# Designing a minibinder for 5-formyltetrahydrofolate cyclo-ligase

The target is 5-formyltetrahydrofolate cyclo-ligase from Agrilactobacillus.

Target sequence: MDKVTFRKQQIDRLVKFSKDDQKSQEEAQLTKAFYQLENFQNAETIGLTISQDIEFNTAPLIKAVQNLGKKVYVPRTLSNYQMTFLPYPADVADLEKSSFGIYEPKLIASQRLDPPDLVVVPGIAFSKDGHYRIGFGAGYYDRYLNRYQPHTTAFVLSPMLYDEPQWPVSMLDVPVEDILTV

Starting binder: DELEEKQERNNELWEQLSEFSERQMEEFKENGASGEEVAAHRRFMKKALKALLAADPALEAEDFAQQ

Computed backbone of the complex, before any changes:
């Protein structure tokens, strides 16, 4: 199945799942597993997304991770399909809304950290075989992971998990080091 | 400017390399592939990626900082 068709079908599945009480139950289980991850325990800096509705809800996680004494970094898109991580702001009013409708930190070059010690990678599907990931299609993380090669993990909600990739993969697709599953 | 043109060319090569590998991996999945065929593709991709990263101005600076 081509990536465009797969993404459409998968997003429809995730929209339906986002309305199910099971989503928050799975998020609680995945968060517990995340705290037990050696790469999380050893990390001082954590890269997280500012999530959208169908994704793992990162809003409460950002606060919880900060309360554990770790520094949270979030992505900002740059030109040419590049991105950088910057501190999550103390005042959320300092977030800027991109032309794509996502919230991003202000670009302050002296505050960039590429890469954080652990990057939580977003995606709409993940495979048990090979730990492959498919995202929303822009390719920012694919370039980032190849360039900086951070430690990686992902929160894999049950409708995101497949035994093997149902989409085309390439050798440039960086496997996710640890996939967290229910 | 000249830096922007290099970045655009680098991104174009990235896309071409990615599409090439997707097609090759798809063919391996559909038609089967020997371990040698897969290893040859992996060697080519590693070499191409290494050259691409060395030519990227941002990654060049990153590589230099790690030395």
């Amino acid at each position: 199945m081509d990536k465009v068709t797969f993404r459409k079908q998968q997003i429809d599945r995730l929209v339906k799942f986002s309305k199910d009480d099971q989503k928050s139950q799975e998020e609680a289980q995945l968060t517990k597993a995340f705290y037990q991850l050696e790469n999380f325990q050893n990390a001082e800096t954590i890269g997280l997304t500012i999530s959208q509705d169908i994704e793992f809800n990162t809003a409460p996680l950002i606060k919880a991770v900060q309360n554990l004494g770790k520094k949270v970094y979030v992505p900002r898109t740059l030109s040419n399909y590049q991105m950088t991580f910057l501190p999550y702001p103390a005042d959320v009013a300092d977030l800027e809304k991109s032309s794509f409708g996502i919230y991003e930190p202000k670009l302050i070059a002296s505050q960039r950290l590429d890469p954080p010690d652990l990057v939580v990678v977003p995606g709409i599907a993940f495979s048990k075989d090979g730990h492959y990931r498919i995202g929303f299609g822009a390719g920012y993380y694919d370039r980032y992971l190849n360039r900086y090669q951070p430690h990686t993990t992902a929160f894999v909600l049950s409708p995101m998990l497949y035994d093997e990739p149902q989409w085309p993969v390439s050798m440039l697709d960086v496997p996710v080091e640890d996939i967290l599953t229910v | 400017d000249e830096l922007e043109e290099k970045q655009e060319r680098n991104n174009e090569l990235w896309e071409q390399l990615s599409e090439f590998s997707e097609r090759q991996m798809e063919e391996f999945k559909e038609n089967g592939a020997s371990g040698e065929e897969v290893a040859a593709h992996r060697r080519f991709m590693k070499k191409a990626l290494k050259a691409l990263l060395a030519a990227d101005p941002a990654l060049e600076a990153e590589d230099f900082a790690q030395q």

All structures here are models, and all binding effects are predicted from them, not measured.

## Around the target's Ser170, Met171 and Leu172

The first step changes the binder's tryptophan 14 to arginine. In helix 1, Trp14 rests against the target's Asp142, Arg143 and Leu172. The substitution is strongly disfavored by the calculation, and the binder cannot be placed reliably. Arginine probably makes a poor replacement for the broad ring, and would bring positive charge near Arg143.

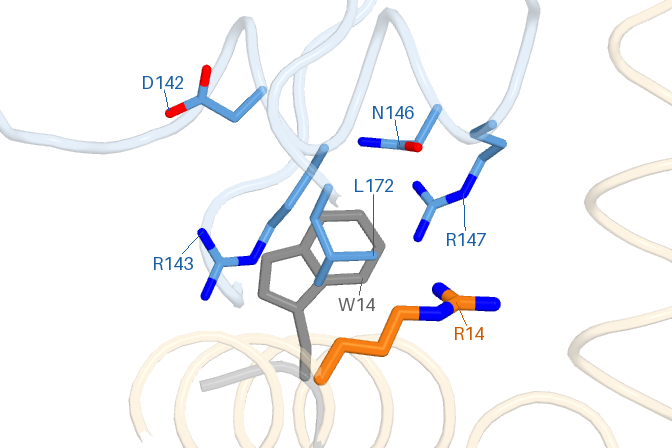
Tryptophan 14 to arginine, overlaid on the earlier pose, with the old side chain gray, the new one orange, and target residues including Asp142, Arg143 and Leu172 blue. These views use one predicted model apiece and draw its polar contacts as dashes; the description keeps to bonds found in a majority of the models.

Next come serine 21 to glutamine and histidine 41 to asparagine. Ser21 sits against the target's Ser170 and hydrogen-bonds to its Met171 backbone, while His41 touches Met171 from helix 2. This variant is predicted to bind far more weakly, with no dependable pose. Glutamine may be too long for that hydrogen bond, though either substitution could be responsible.

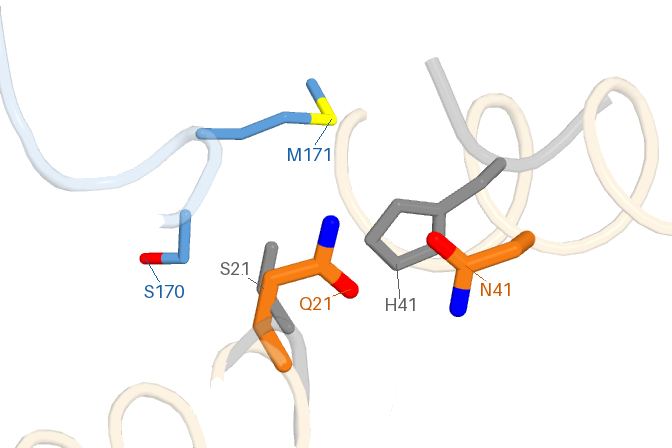
Serine 21 to glutamine and histidine 41 to asparagine, beside the target's Ser170 and Met171.

In helix 2, arginine 42 to serine is paired with leucine 49 to glutamine. The old residues contact the target's Met171 and Leu172, respectively. The pair is expected to reduce affinity. Gln49 keeps Leu172 and reaches the target's Asn146, but Ser42 only grazes Met171, and the binder's His41 loses its contact there. Thinner coverage of these hydrophobic side chains is a plausible cost.

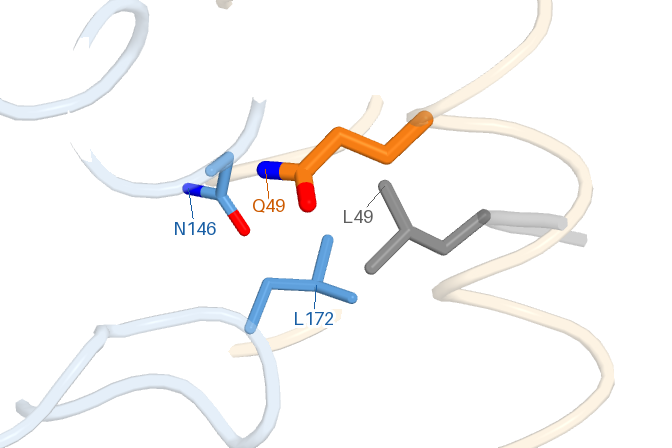
Leucine 49 to glutamine, near the target's Asn146 and Leu172.

Back in helix 1, a step combines glutamine 7 to leucine with leucine 17 to phenylalanine. Gln7 brushes the target's Asn80, and Leu17 lies against its Leu172. The calculation heavily disfavors the result and yields no trustworthy pose. The ring may crowd Leu172, or leucine may suit the polar Asn80 loop poorly.

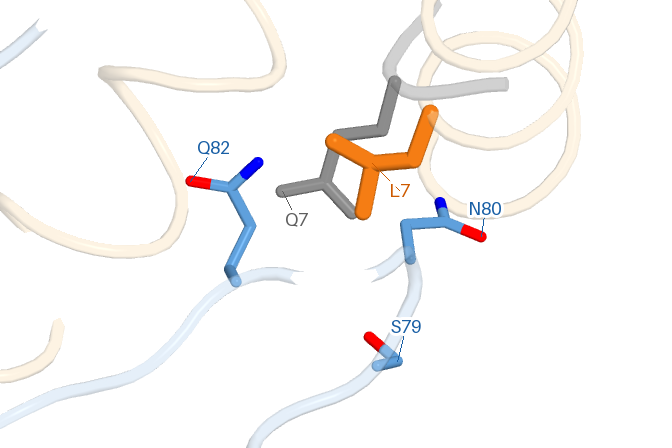
Glutamine 7 to leucine, near the target's Ser79, Asn80 and Gln82.

The following step makes serine 18 to alanine and serine 21 to valine. Ser18 lightly touches the target's Ser170 and Leu172, while Ser21 supplies the hydrogen bond to Met171. Together they are predicted to destabilize the complex greatly, leaving its geometry uncertain. Valine cannot make that bond, but the alanine may contribute too.

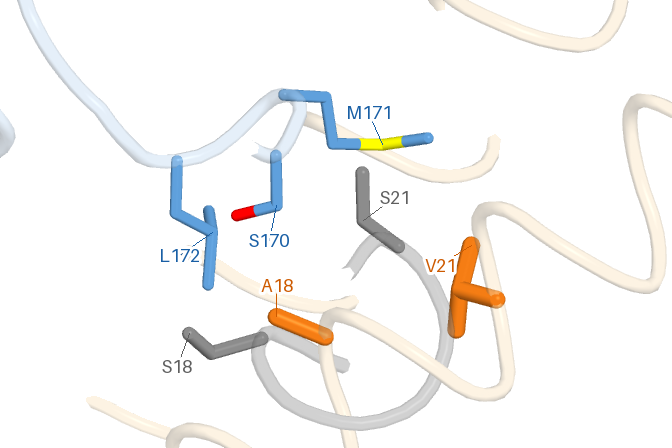
Serine 18 to alanine and serine 21 to valine, by the target's Ser170, Met171 and Leu172.

## The target's Lys3, Asn80 and Leu172

Glutamate 22 to aspartate comes with methionine 45 to glutamine. Glu22 forms a salt bridge with the target's Lys3 and touches its Ser170; Met45 covers its Met171 and Leu172. Predicted binding is much weaker, and no convincing pose emerges. Aspartate may fall short of Lys3, while glutamine puts a polar group on a greasy patch.

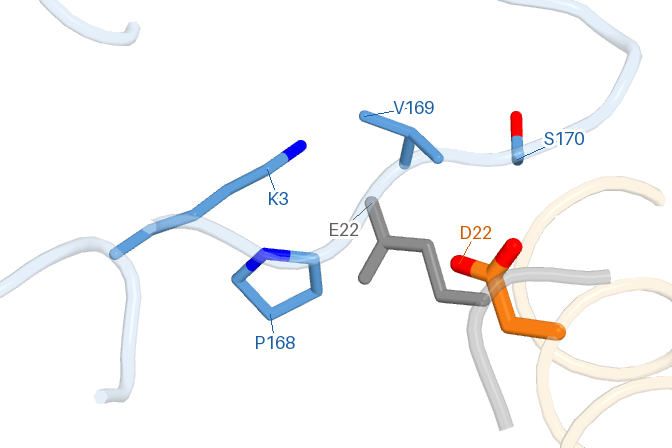
Glutamate 22 to aspartate, overlaid on the earlier pose, near the target's Lys3 and Ser170.

The next pair is glutamine 7 to histidine and glutamate 15 to aspartate. Gln7 skims the target's Asn80, and Glu15 has no consistent partner. Expected affinity is essentially unchanged, so the starting design remains the current lead. His7 settles against Asn80, the binder's Asn11 gains a hydrogen bond to it, and Asp15 grazes the target's Arg143. These added contacts bring no evident benefit.

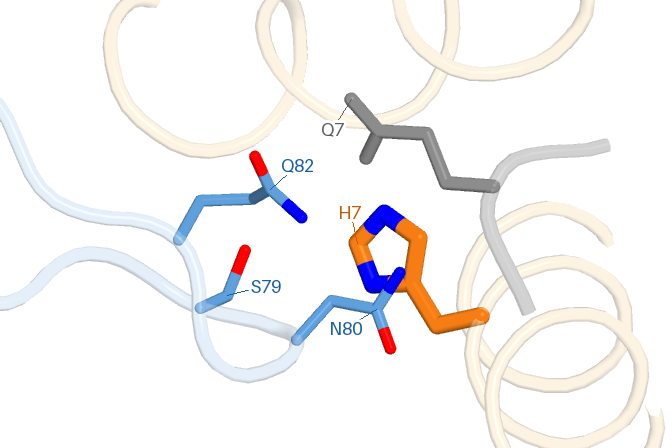
Glutamine 7 to histidine, near the target's Ser79, Asn80 and Gln82.

Leucine 17 to aspartate alters just one of the binder residues touching the target's Leu172. It is expected to reduce affinity sharply, and the model finds no reliable placement. Burying a charge against leucine is probably costly. With the earlier phenylalanine variant, this suggests a site suited to a medium-sized hydrophobic residue.

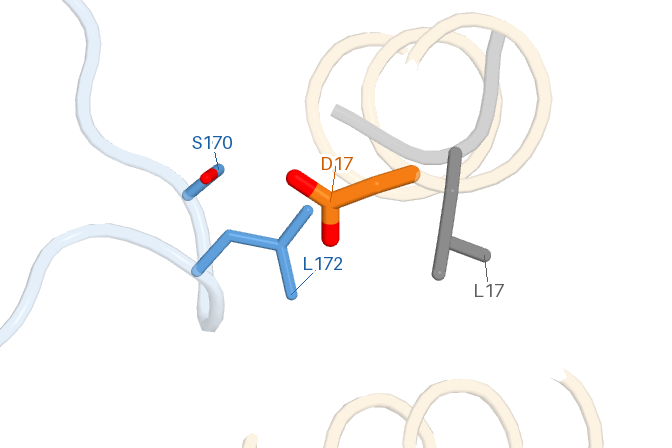
Leucine 17 to aspartate, overlaid on the earlier pose, beside the target's Ser170 and Leu172.

Asparagine 11 to threonine and serine 18 to arginine follow. Asn11 has only glancing contact with the target's Asn80 and Arg143, as does Ser18 with its Ser170 and Leu172. The variant is predicted to bind more tightly and becomes the current lead, so both substitutions carry forward. Thr11 hydrogen-bonds to Asn80 and meets the target's Tyr81, while Arg18 sits near the like-charged Lys3. The threonine contacts offer the more obvious explanation, but the two effects cannot be separated.

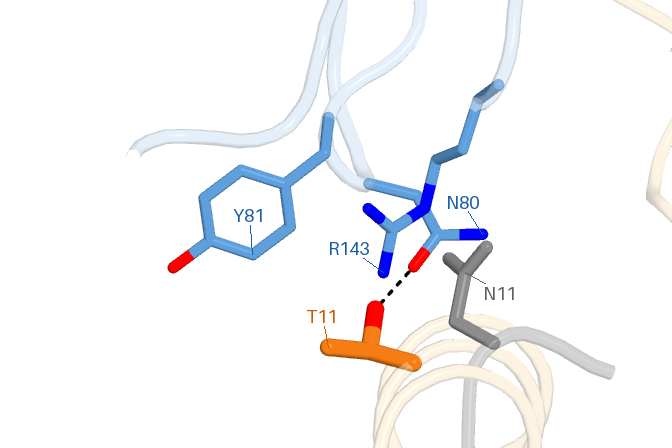
Asparagine 11 to threonine, among the target's Asn80, Tyr81 and Arg143.

## Helix 2 and the target's Gln82 and Met171

Histidine 41 to leucine is now combined with leucine 59 to tyrosine. His41 contacts the target's Met171, and in the current lead Leu59 rests on its Leu78 and Gln82. The calculation disfavors this combination. Leu41 still meets Met171, but Tyr59 lies against the target's Arg147 instead. Giving up the old partners at position 59 may be the cost, though Leu41 could share the blame.

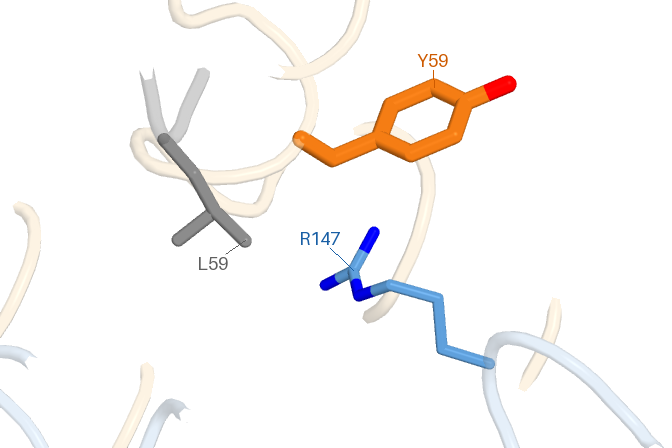
Leucine 59 to tyrosine, with the old binder overlaid on the new pose, near the target's Arg147.

## Helix 1 beside the target's Lys3 and Ser170

Glutamate 22 to glutamine changes a residue that, in the current lead, pairs with the target's Lys3 and touches its Pro168 and Ser170. The substitution is predicted to destabilize the complex severely. Gln22 retains only the Pro168 contact. Because the two side chains are almost the same size, the missing negative charge is the likely reason.

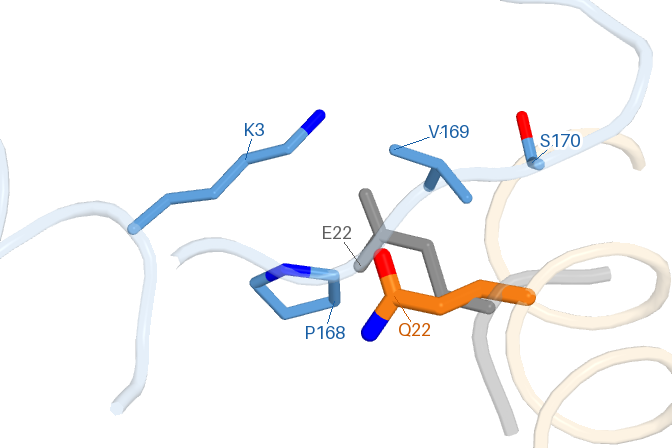
Glutamate 22 to glutamine, near the target's Lys3, Pro168 and Ser170.

Another step joins glutamate 22 to tyrosine with leucine 53 to tryptophan. Glu22 holds the Lys3 salt bridge, and Leu53, in helix 2, leans on the target's Arg147. Much weaker binding is predicted, with the pose unresolved. Losing the salt bridge could be enough, and either large ring might add crowding.

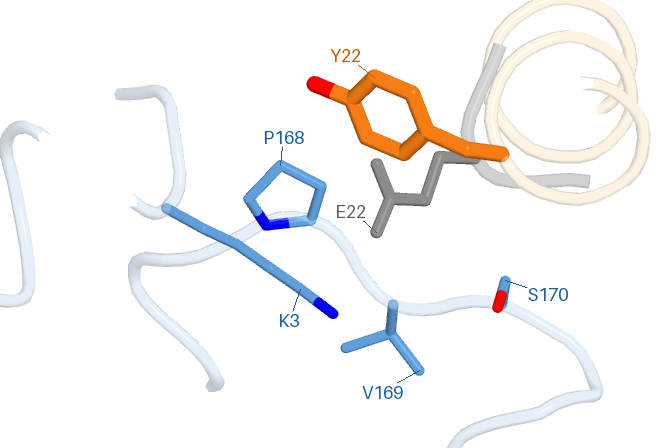
Glutamate 22 to tyrosine, near the target's Lys3, Pro168 and Ser170.

Serine 21 to asparagine, made alone, revisits the contact with the target's Ser170 and Met171 backbone. It is strongly disfavored by the calculation, which gives no credible placement. Asparagine can hydrogen-bond, so polarity alone seems insufficient. Like glutamine and valine, it is larger than serine, which suggests a tight space.

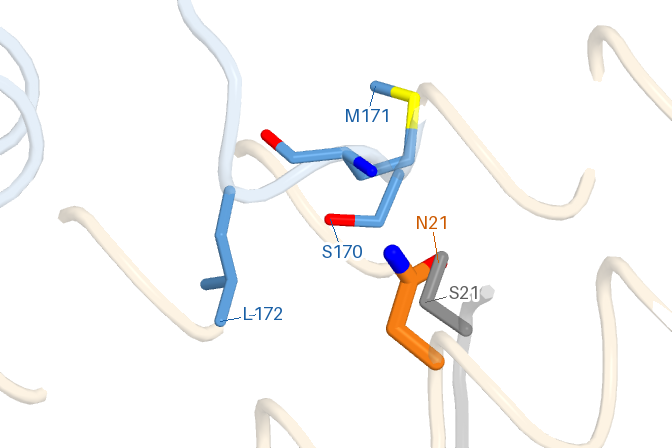
Serine 21 to asparagine, beside the target's Ser170, Met171 and Leu172.

Glutamate 22 to lysine is paired with glutamate 26 to methionine. Unlike Glu22, with its bridge to the target's Lys3, Glu26 has no lasting target contact. A large drop in affinity is expected. Lys22 touches only the target's Pro168, and Met26 finds no steady partner. Charge reversal near Lys3 is the likelier cause, although aspartate's earlier showing hints that reach may matter too.

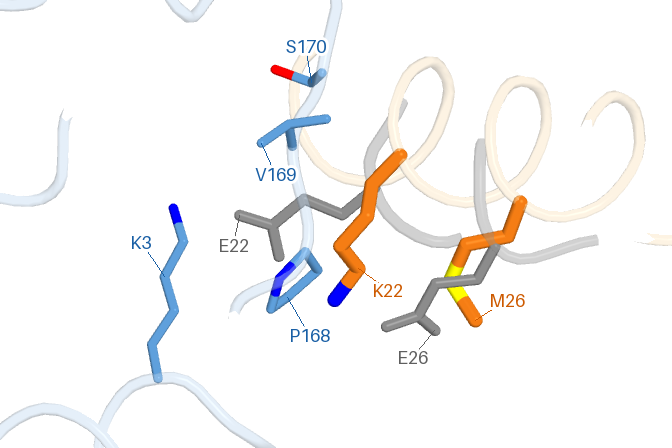
Glutamate 22 to lysine and glutamate 26 to methionine, with the target's Lys3, Pro168 and Ser170.

Arginine 18 to alanine removes the binder's positive charge close to the target's Lys3. The variant is predicted to bind far more weakly and lacks a well-defined pose. Arginine evidently contributes in this design, perhaps through its long side chain, though its modelled proximity to Lys3 does not explain why.

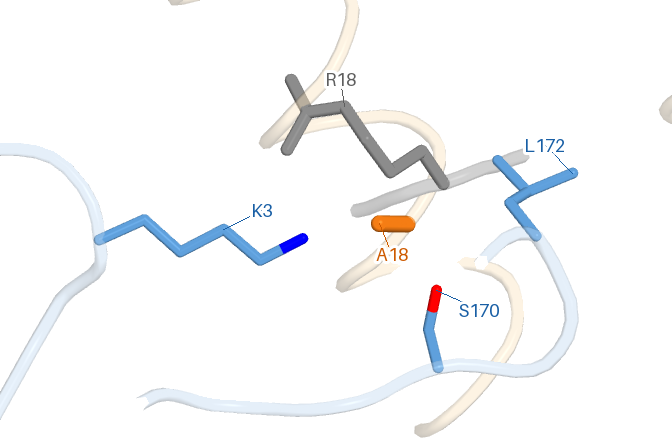
Arginine 18 to alanine, near the target's Lys3, Ser170 and Leu172.

## Helix 2 along the target's Asn80 and Arg147

Proline 57 to valine changes a helix 2 residue that only brushes the target's Asn80. It is expected to enhance affinity greatly, and the variant becomes the current lead. Val57 itself just grazes the target's Arg147, but other contacts shift. The binder's Thr11 gains a hydrogen bond to Arg143, Leu53 meets Asn146, and Asp56 settles against Gln82 while losing its salt bridge to Arg147. Proline restricts the backbone and lacks an amide hydrogen, so replacing it may let the helix seat better.

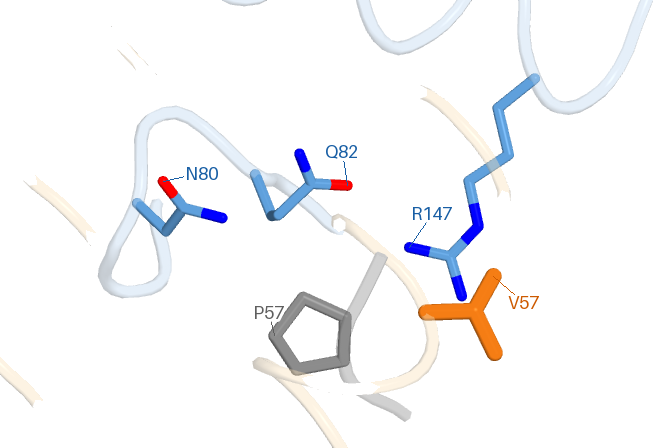
Proline 57 to valine, near the target's Asn80, Gln82 and Arg147.

## What this target wants from a binder

The best design carries asparagine 11 to threonine, serine 18 to arginine and proline 57 to valine. It is predicted to bind far more tightly than the start, with a confidently modelled interface.

Final binder: DELEEKQERNTELWEQLREFSERQMEEFKENGASGEEVAAHRRFMKKALKALLAADVALEAEDFAQQ

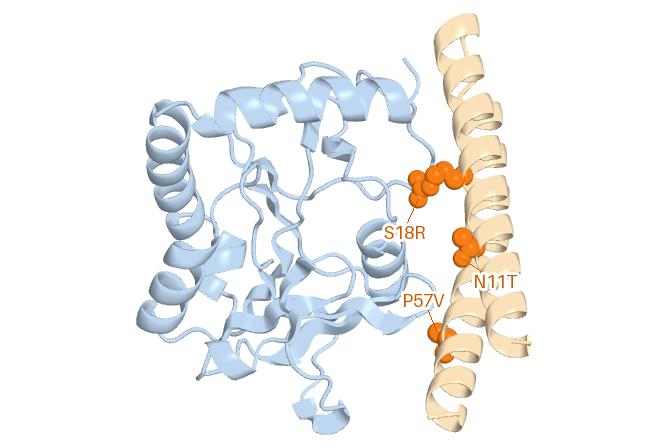
The final complex, with the target pale blue, the binder pale orange and side chains that differ from the start as orange spheres.

The predictions favor largely hydrophobic cover for the target's Met171 and Leu172. The binder's Trp14 and Leu17 have the clearest support, since charged replacements at either are strongly disfavored. Met25, His41, Arg42, Met45 and Leu49 complete the patch, though none is tested alone.

They also favor precise polar partners: a small serine at binder position 21 for the Met171 backbone, and glutamate at 22 for the target's Lys3. Arginine is preferred to alanine at 18, and in the final model it touches the target's Leu172 and forms salt bridges with its Asp142 and Asp173.

Farther along, the favored design has Thr11 against the target's Tyr81 and Arg143, and valine in place of proline at 57. The binder's Asp56 pairs with Arg143, and its Glu60 with Arg112 and Arg147, though neither acid is varied. Above all, the predictions advise against charge at 14 or 17, added bulk at 21, and loss of the negative charge at 22.